Designing a binder for calcium-binding protein NCS-1

NCS-1 target: MGKSQSKLTTEELRELQECTKFDRKELQQWYKGFIKDCPSGELDKPEFQKIYKQFFPFGDPSTFADHVFKVFDANGNGKIEFKEFIVALSVTSRGELEDKLKWAFQLYDIDDNNSITFDEMLSIVDAIYKMVGTMVKLPPDEDTPEKRVTKIFSLMDKDKNGELTFEEFKEGSLKDPTIVQALSLYDGLV

Starting binder: SRREAVLRYFRRMYRRYRRLAEEARRRRRDDDDDDDDDDDDDDSWVRFAFRAIILEKTEIAAAFAL

The predicted pose of the binder on its target:
Amino acid sequence: MGKSQSKLTTEELRELQECTKFDRKELQQWYKGFIKDCPSGELDKPEFQKIYKQFFPFGDPSTFADHVFKVFDANGNGKIEFKEFIVALSVTSRGELEDKLKWAFQLYDIDDNNSITFDEMLSIVDAIYKMVGTMVKLPPDEDTPEKRVTKIFSLMDKDKNGELTFEEFKEGSLKDPTIVQALSLYDGLV
Amino acid sequence: SRREAVLRYFRRMYRRYRRLAEEARRRRRDDDDDDDDDDDDDDSWVRFAFRAIILEKTEIAAAFAL
């Protein structure tokens, strides 16, 4: 693979039109910009980590950044390609609330088995607490990841089996005005 | 509350990066008087878009966790 292509092929455009809300002209414009910014046609994990360190310089975002990168890296090759980028952009800018919640569910569902265990949620919540550090004051009954995850499960795990389904995750999230606000903040970005 | 503080931080970051991207696009138009189509290679806009995606995903996850 000694050469990158300068334009998407007709077949690639058809494929991307089916899984995004962009038209052909938009797709070619984004692809041209993506290749210019990433001449290899790929974004790697060190660059991803650098972005998170810029966003959260007072904490340690490294573990959370790794979890997010894994959700982007659909084929597990350690790189984010144009398809992963443009599908994510479509969801962020033009997606429905459920599409955005499915992405968040995938982040928490580390084993990708359609349920979130207590330990999986604990891993992500711990990573978030480390990322935000002391910039957020936490109440005493939620000042550790363990206390927070216990509270989440007591509220959302309806059948008490120690796992959250997507439907439980969605129901709990949509009842929360703060989460609903976050889901719509970036509508119409592009 | 703590969740609102996190949301305010993410929105501040988003507004900052959007402004920087818009300024970069404006400078590119002002400096370029040749016949090239400089809006078709707006790499600052791709960098902004990627950062905005990351901010959105992080904000949703954090709102659930906090």

Every structure here is predicted, and every verdict on binding is computed from those structures rather than measured.

1. The binder gets arginine in place of Asp40, which has no steady target contact, and leucine in place of Phe50, which nestles among the target's Leu43, Phe48, Ile51, Ile80 and Phe85. Would adopting this variant improve predicted binding? No, it is a lateral change, and the starting design remains the current lead. Arg40 grazes the target's Gln29. Leu50 loses the target's Phe48 and Ile80 but may fill enough of this hydrophobic pocket.

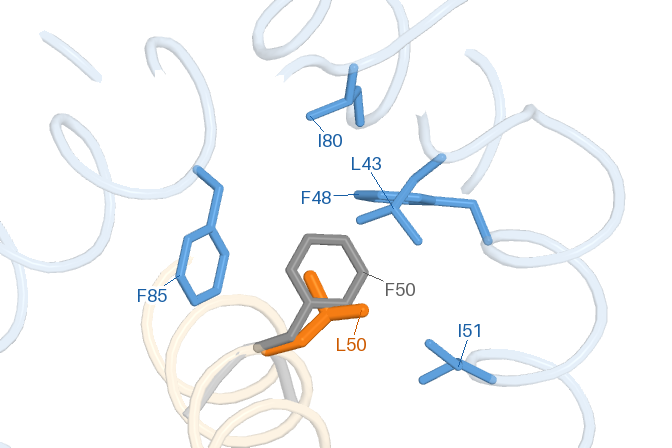
Leucine in place of Phe50 near the target's Leu43, Phe48 and Phe85, with the old side chain gray, the new orange and target residues blue. Dashes in these pictures mark polar contacts in a single prediction; the discussion ignores those that don't recur across predictions.

2. Phenylalanine goes in place of Glu56, which hydrogen-bonds to the target's Thr92 and pairs with its Lys100, and methionine in place of Ala65, which touches the target's Val125 and Ile128. Does this leave predicted affinity intact? No, it drops. Both new side chains reach more target residues, but Glu56's polar bonds vanish, as does binder Ala61's backbone bond to the target's Tyr108. Extra hydrophobic contact apparently cannot repay those losses.

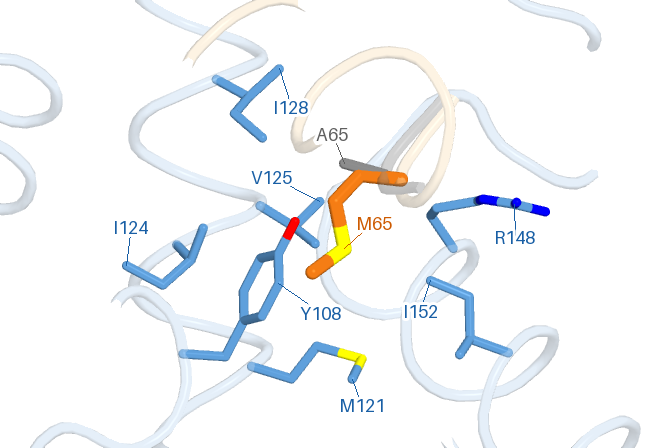
Methionine in place of Ala65, with the target's Tyr108, Met121, Val125 and Ile128.

3. Glycine goes in place of Asp43, near the target's like-charged Asp37, and serine in place of Ala49, which meets the target's Trp30, Phe85 and Leu89. How is predicted binding affected? It is about unaltered, so the current lead stands. Ser49 retains only Trp30, and relief of charge repulsion may offset that loss.

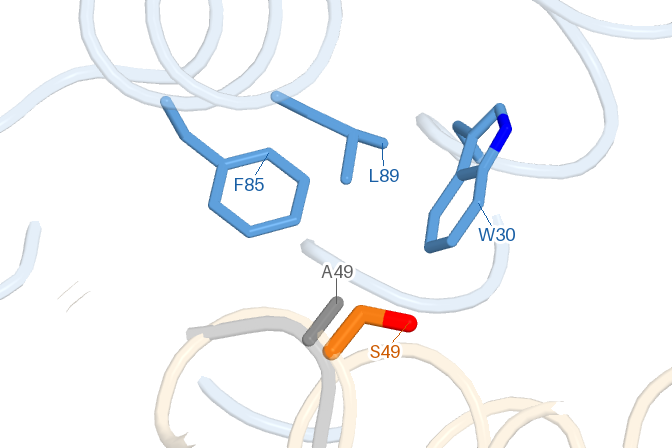
Serine in place of Ala49, with the target's Trp30, Phe85 and Leu89.

4. This variant has glutamate in place of Met13, which touches the target's Phe55, leucine in place of both Asp39 and Asp42, which lack steady contacts, and threonine in place of Ala49, beside the target's Trp30, Phe85 and Leu89. Is it an upgrade or a downgrade? A predicted upgrade, and it becomes the current lead. Thr49 keeps Trp30 and Leu89, Leu42 meets the target's Lys36, and Glu13 and Leu39 make no lasting contact. Binder Tyr14 gains a hydrogen bond to the target's Tyr186 backbone. Thinning the binder's acidic stretch may help, but no substitution can be credited alone.

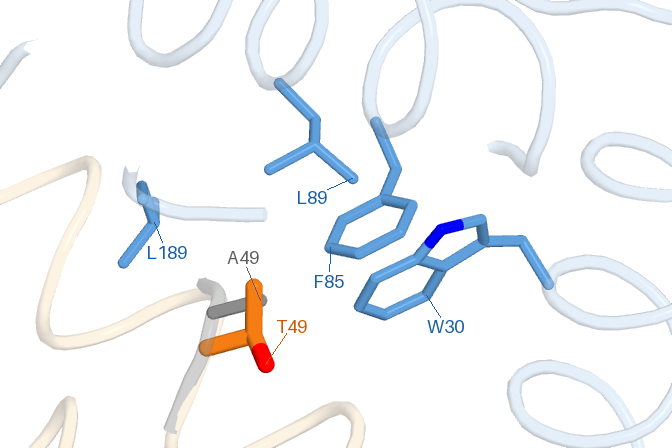
Threonine in place of Ala49, with the target's Trp30, Phe85 and Leu89.

5. Lysine goes in place of Arg29, which has no steady contact, and leucine in place of Ile53, against the target's Phe72, Phe85, Ala88 and Leu89. Threonine replaces Ile60, by the target's Ala182 and Leu183, and methionine replaces Ala61, by its Phe64 and Tyr108. Is this favourable or unfavourable? Strongly unfavourable, by prediction. Leu53 trades Phe85 for the target's Thr92, and Thr60 loses Ala182. Met61 extends to the target's Ala104 and Leu107 but forfeits the backbone bond to Tyr108, suggesting crowding.

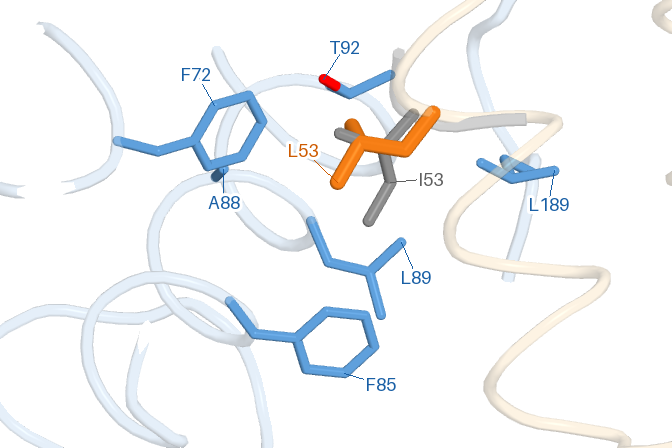
Leucine in place of Ile53, with the target's Phe72, Phe85, Leu89 and Thr92.

6. Tyrosine goes in place of Phe10, against the target's Phe56, and phenylalanine in place of Tyr14, which touches the target's Leu189 and bonds to its Tyr186 backbone. Is this an upgrade? No, a large predicted downgrade. Both rings keep their neighbours, but Phe14 cannot form the hydrogen bond, and Tyr10 may bring a hydroxyl into unwelcoming hydrophobic surroundings. These modest contact changes do not fully explain the drop.

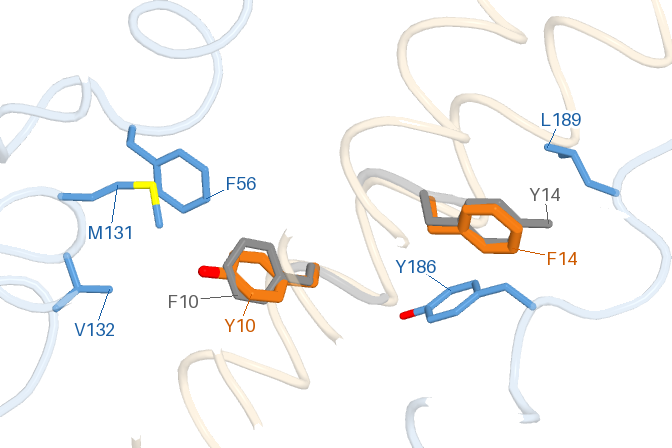
Tyrosine in place of Phe10 and phenylalanine in place of Tyr14, with the target's Phe56, Tyr186 and Leu189.

7. Leucine goes in place of Phe50, in the pocket by the target's Phe48 and Phe85, and tyrosine in place of Glu56, partner of the target's Thr92 and Lys100. Would switching to this variant improve predicted binding? No, it is a major setback. Leu50 retains only the target's Leu43 and Phe85. Tyr56 bonds to the target's Leu183 backbone but gives up the salt bridge and the Thr92 bond. Since Leu50 was tolerated in the first variant, suspicion falls mainly on Tyr56.

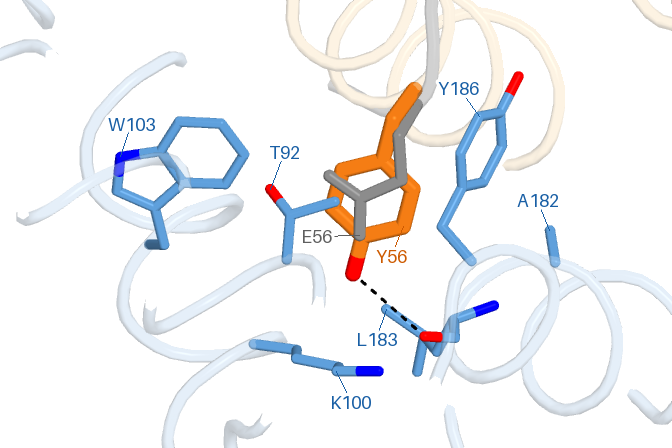
Tyrosine in place of Glu56, with the target's Thr92, Lys100 and Leu183.

8. Phenylalanine goes in place of Tyr9, which bonds to the target's Phe55 backbone, and glycine in place of Tyr14, against the target's Tyr186 and Leu189. Does predicted affinity stay intact? No, it falls. Phe9 still touches the target's Phe56 and Met135, but both tyrosine hydrogen bonds disappear and Gly14 only brushes Tyr186. Glycine probably also weakens the binder's first helix.

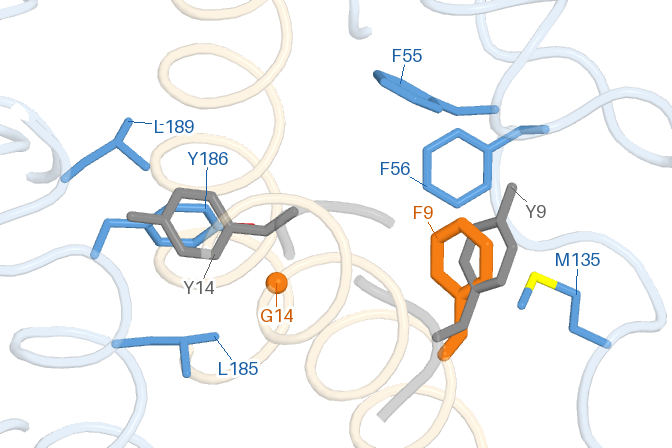
Phenylalanine in place of Tyr9 and glycine in place of Tyr14, with the target's Phe55, Phe56 and Tyr186.

9. Lysine goes in place of Arg11, bonded to the target's Gln181, and glycine in place of Arg18, by its Leu189. Aspartate replaces Leu55, against the target's Phe55, and phenylalanine replaces Glu56, paired with its Lys100. What is the effect on predicted binding? It suffers badly. The binder cannot be placed reliably, so new contacts are unknown. Putting a charge against an aromatic ring while removing a salt bridge is a plausible cause.

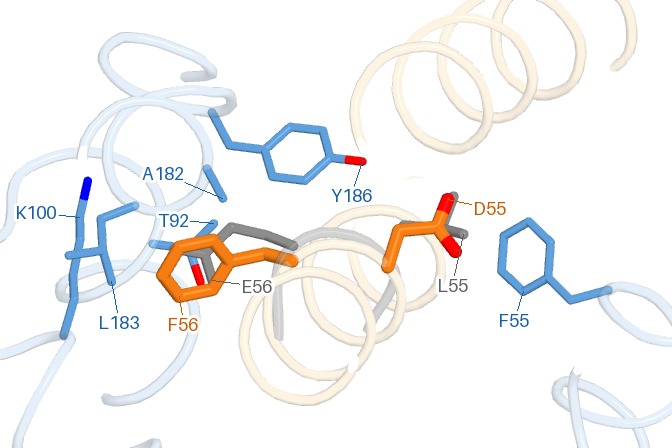
Aspartate in place of Leu55 and phenylalanine in place of Glu56, with the target's Phe55, Thr92 and Lys100.

10. Glycine goes in place of Ser44, which grazes the target's Asp37, and arginine in place of Trp45, which lies along its Gln29, Trp30 and Gly33. Upgrade or downgrade? Neither: the prediction is a sideways move, and the current lead stays. Arg45 keeps Trp30, while the binder backbone at Gly44 and Arg47 bonds to Asp37. This edge of the site seems forgiving.

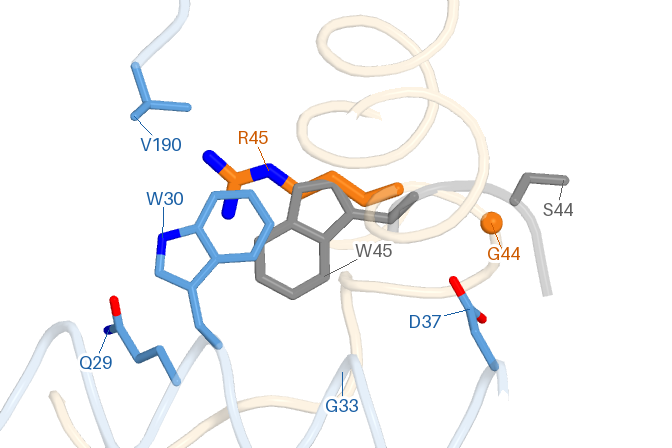
Glycine in place of Ser44 and arginine in place of Trp45, with the target's Trp30 and Asp37.

11. Lysine goes in place of Tyr14, by the target's Tyr186, and alanine in place of Arg28, paired with its Asp37. Serine replaces Val46, among the target's Trp30, Phe34 and Phe85, and tyrosine replaces Glu56, paired with its Lys100. Is this favourable for binding? It is predicted to be very unfavourable. Lys14 and Ala28 hold no steady contact, Ser46 scarcely reaches its neighbours, and Tyr56 lies against the target's Tyr186 and Leu189. Lost salt bridges and hydrophobic contact probably both contribute.

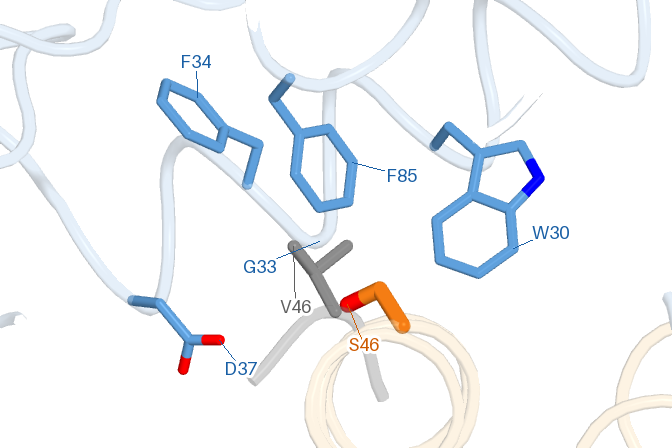
Serine in place of Val46, with the target's Trp30, Phe34 and Phe85.

12. Phenylalanine goes in place of Arg2, by the target's Val136 and Lys137, and lysine in place of Tyr14, by its Tyr186 and Leu189. Glutamate replaces Trp45, along the target's Trp30, and tyrosine replaces Glu56, bonded to its Thr92 and Lys100. Is this an upgrade? No, a steep predicted downgrade. Phe2 adds the target's Leu138, but Lys14 loses Leu189 and Glu45 loses contact altogether. Tyr56 again sacrifices the salt bridge, a likely shared weakness of the variants with a ring here.

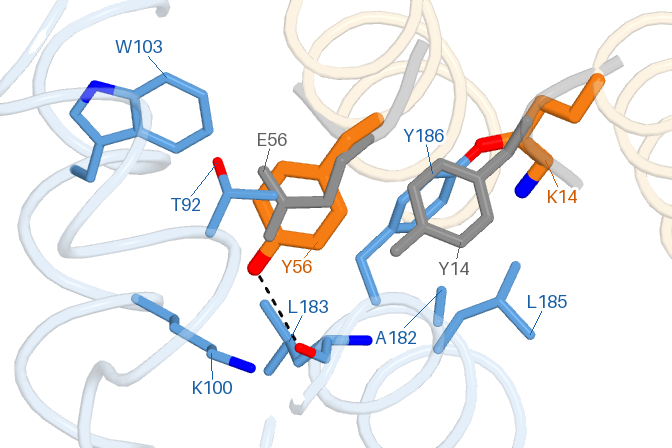
Lysine in place of Tyr14 and tyrosine in place of Glu56, with the target's Thr92, Lys100 and Tyr186.

13. Asparagine goes in place of Asp43, against the target's Asp37, and lysine in place of Ala63, against its Ile179. Would this variant improve on the current lead? No, it is a severe predicted setback. Asn43 makes no steady contact, while Lys63 gains hydrogen bonds to the target's Thr178, so contacts alone explain little. Position 43 tolerated glycine earlier, which hints that a long, charged side chain is costly at 63.

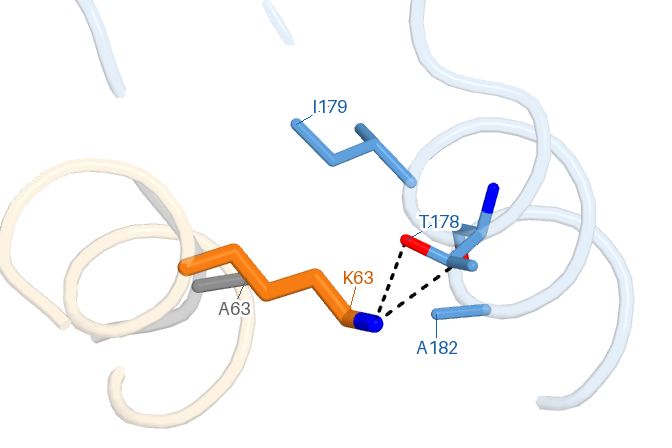
Lysine in place of Ala63, with the target's Thr178, Ile179 and Ala182.

14. Aspartate goes in place of Ser44 and glutamine in place of Arg47, both by the target's Asp37. Arginine replaces Ile54, among the target's Phe48, Ile51 and Tyr52, and leucine replaces Ala61, by its Phe64 and Tyr108. Is predicted affinity preserved? No, it plunges, and no trustworthy bound arrangement emerges. Burying a charge at 54, crowding position 61 and placing an acid beside Asp37 could each be responsible.

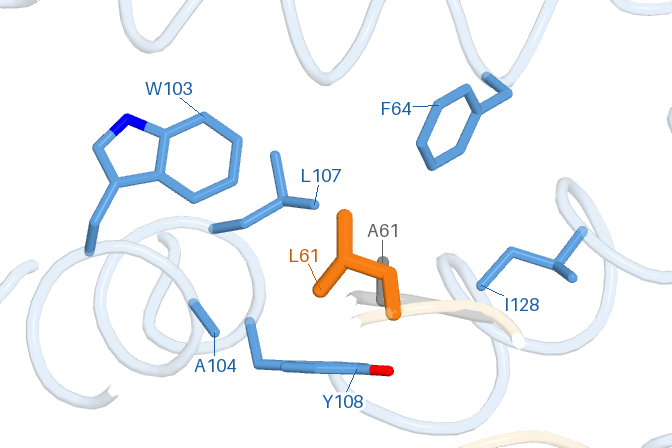
Leucine in place of Ala61, with the target's Phe64, Ala104, Leu107 and Tyr108.

15. Isoleucine goes in place of both Phe10, against the target's Phe56, and Phe64, among the target's Tyr108, Met121, Ile152, Met156, Phe169 and Ile179. What happens to predicted binding? It improves, and this variant becomes the current lead. Ile10 keeps Phe56, while Ile64 keeps Tyr108, Phe169, Ile179 and a backbone bond to the target's Arg148. Smaller side chains may seat the helices more comfortably, though the contacts do not settle why. Binder Tyr14 loses its hydrogen bond, which therefore seems dispensable.

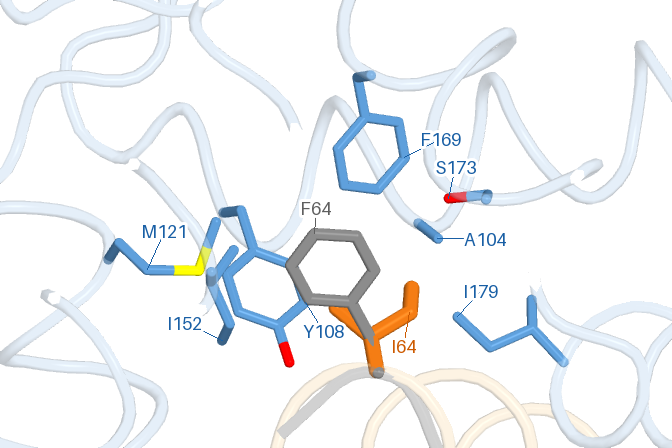
Isoleucine in place of Phe64, with the target's Tyr108, Phe169 and Ile179.

16. Histidine goes in place of Asp40 and lysine in place of Arg47, which pair with the target's Lys36 and Asp37 respectively. Arginine replaces Ala61, backbone-bonded to the target's Tyr108, and methionine replaces Ile64, by its Phe169 and Ile179. Upgrade or downgrade? A large predicted downgrade. Met64 keeps the same contacts, but both salt bridges go, along with binder Glu56's bridge to the target's Lys100. Arg61 pushes toward the target's Ala104 and Leu107 and loses the Tyr108 bond, again suggesting too little room.

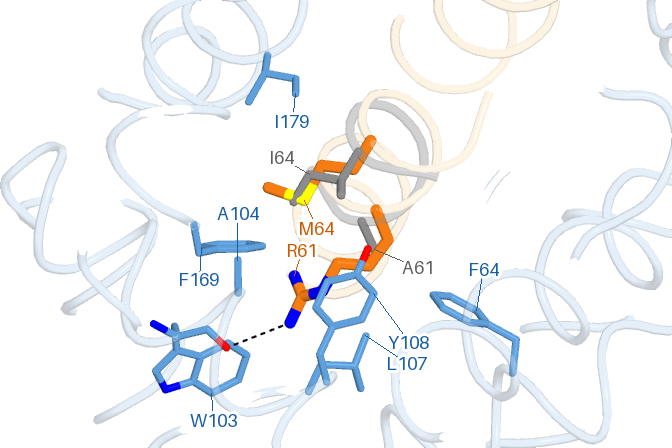
Arginine in place of Ala61 and methionine in place of Ile64, with the target's Tyr108, Phe169 and Ile179.

The best design is variant 15, carrying Ile10, Glu13, Leu39, Leu42, Thr49 and Ile64. It is predicted to bind far better than the start, with a confidently modelled interface.

Final binder: SRREAVLRYIRREYRRYRRLAEEARRRRRDDDDDDDDDLDDLDSWVRFTFRAIILEKTEIAAAIAL

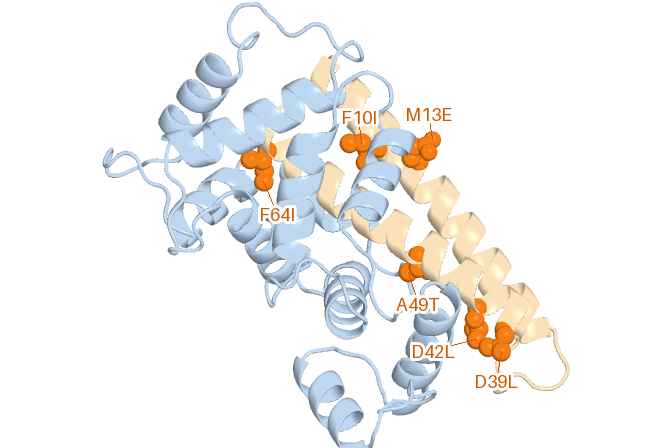
The final complex, with the target pale blue, the binder pale orange and side chains that differ from the start as orange spheres.

Against NCS-1, the predictions favour a hydrophobic face on the binder's second helix: Val46, Phe50, Ile53, Ile54, Leu55, Ile60 and Ile64, running from the target's Trp30 and Phe85 to its Phe169 and Ile179. They favour small residues at binder positions 49, 61 and 63, and Glu56 to meet the target's Thr92 and Lys100. On the first helix, they favour Tyr9 and Ile10 by the target's Phe56, and Tyr14 by its Tyr186 and Leu189. Binder positions 44 and 45 look more adaptable.

The modelled outcomes argue against rings at binder position 56, bulk at 61, lysine at 63, and polar or charged residues at 46, 54 and 55. Because substitutions always came in groups, each preference is an inference, but the predictions repeatedly show that more contacts need not mean a better design.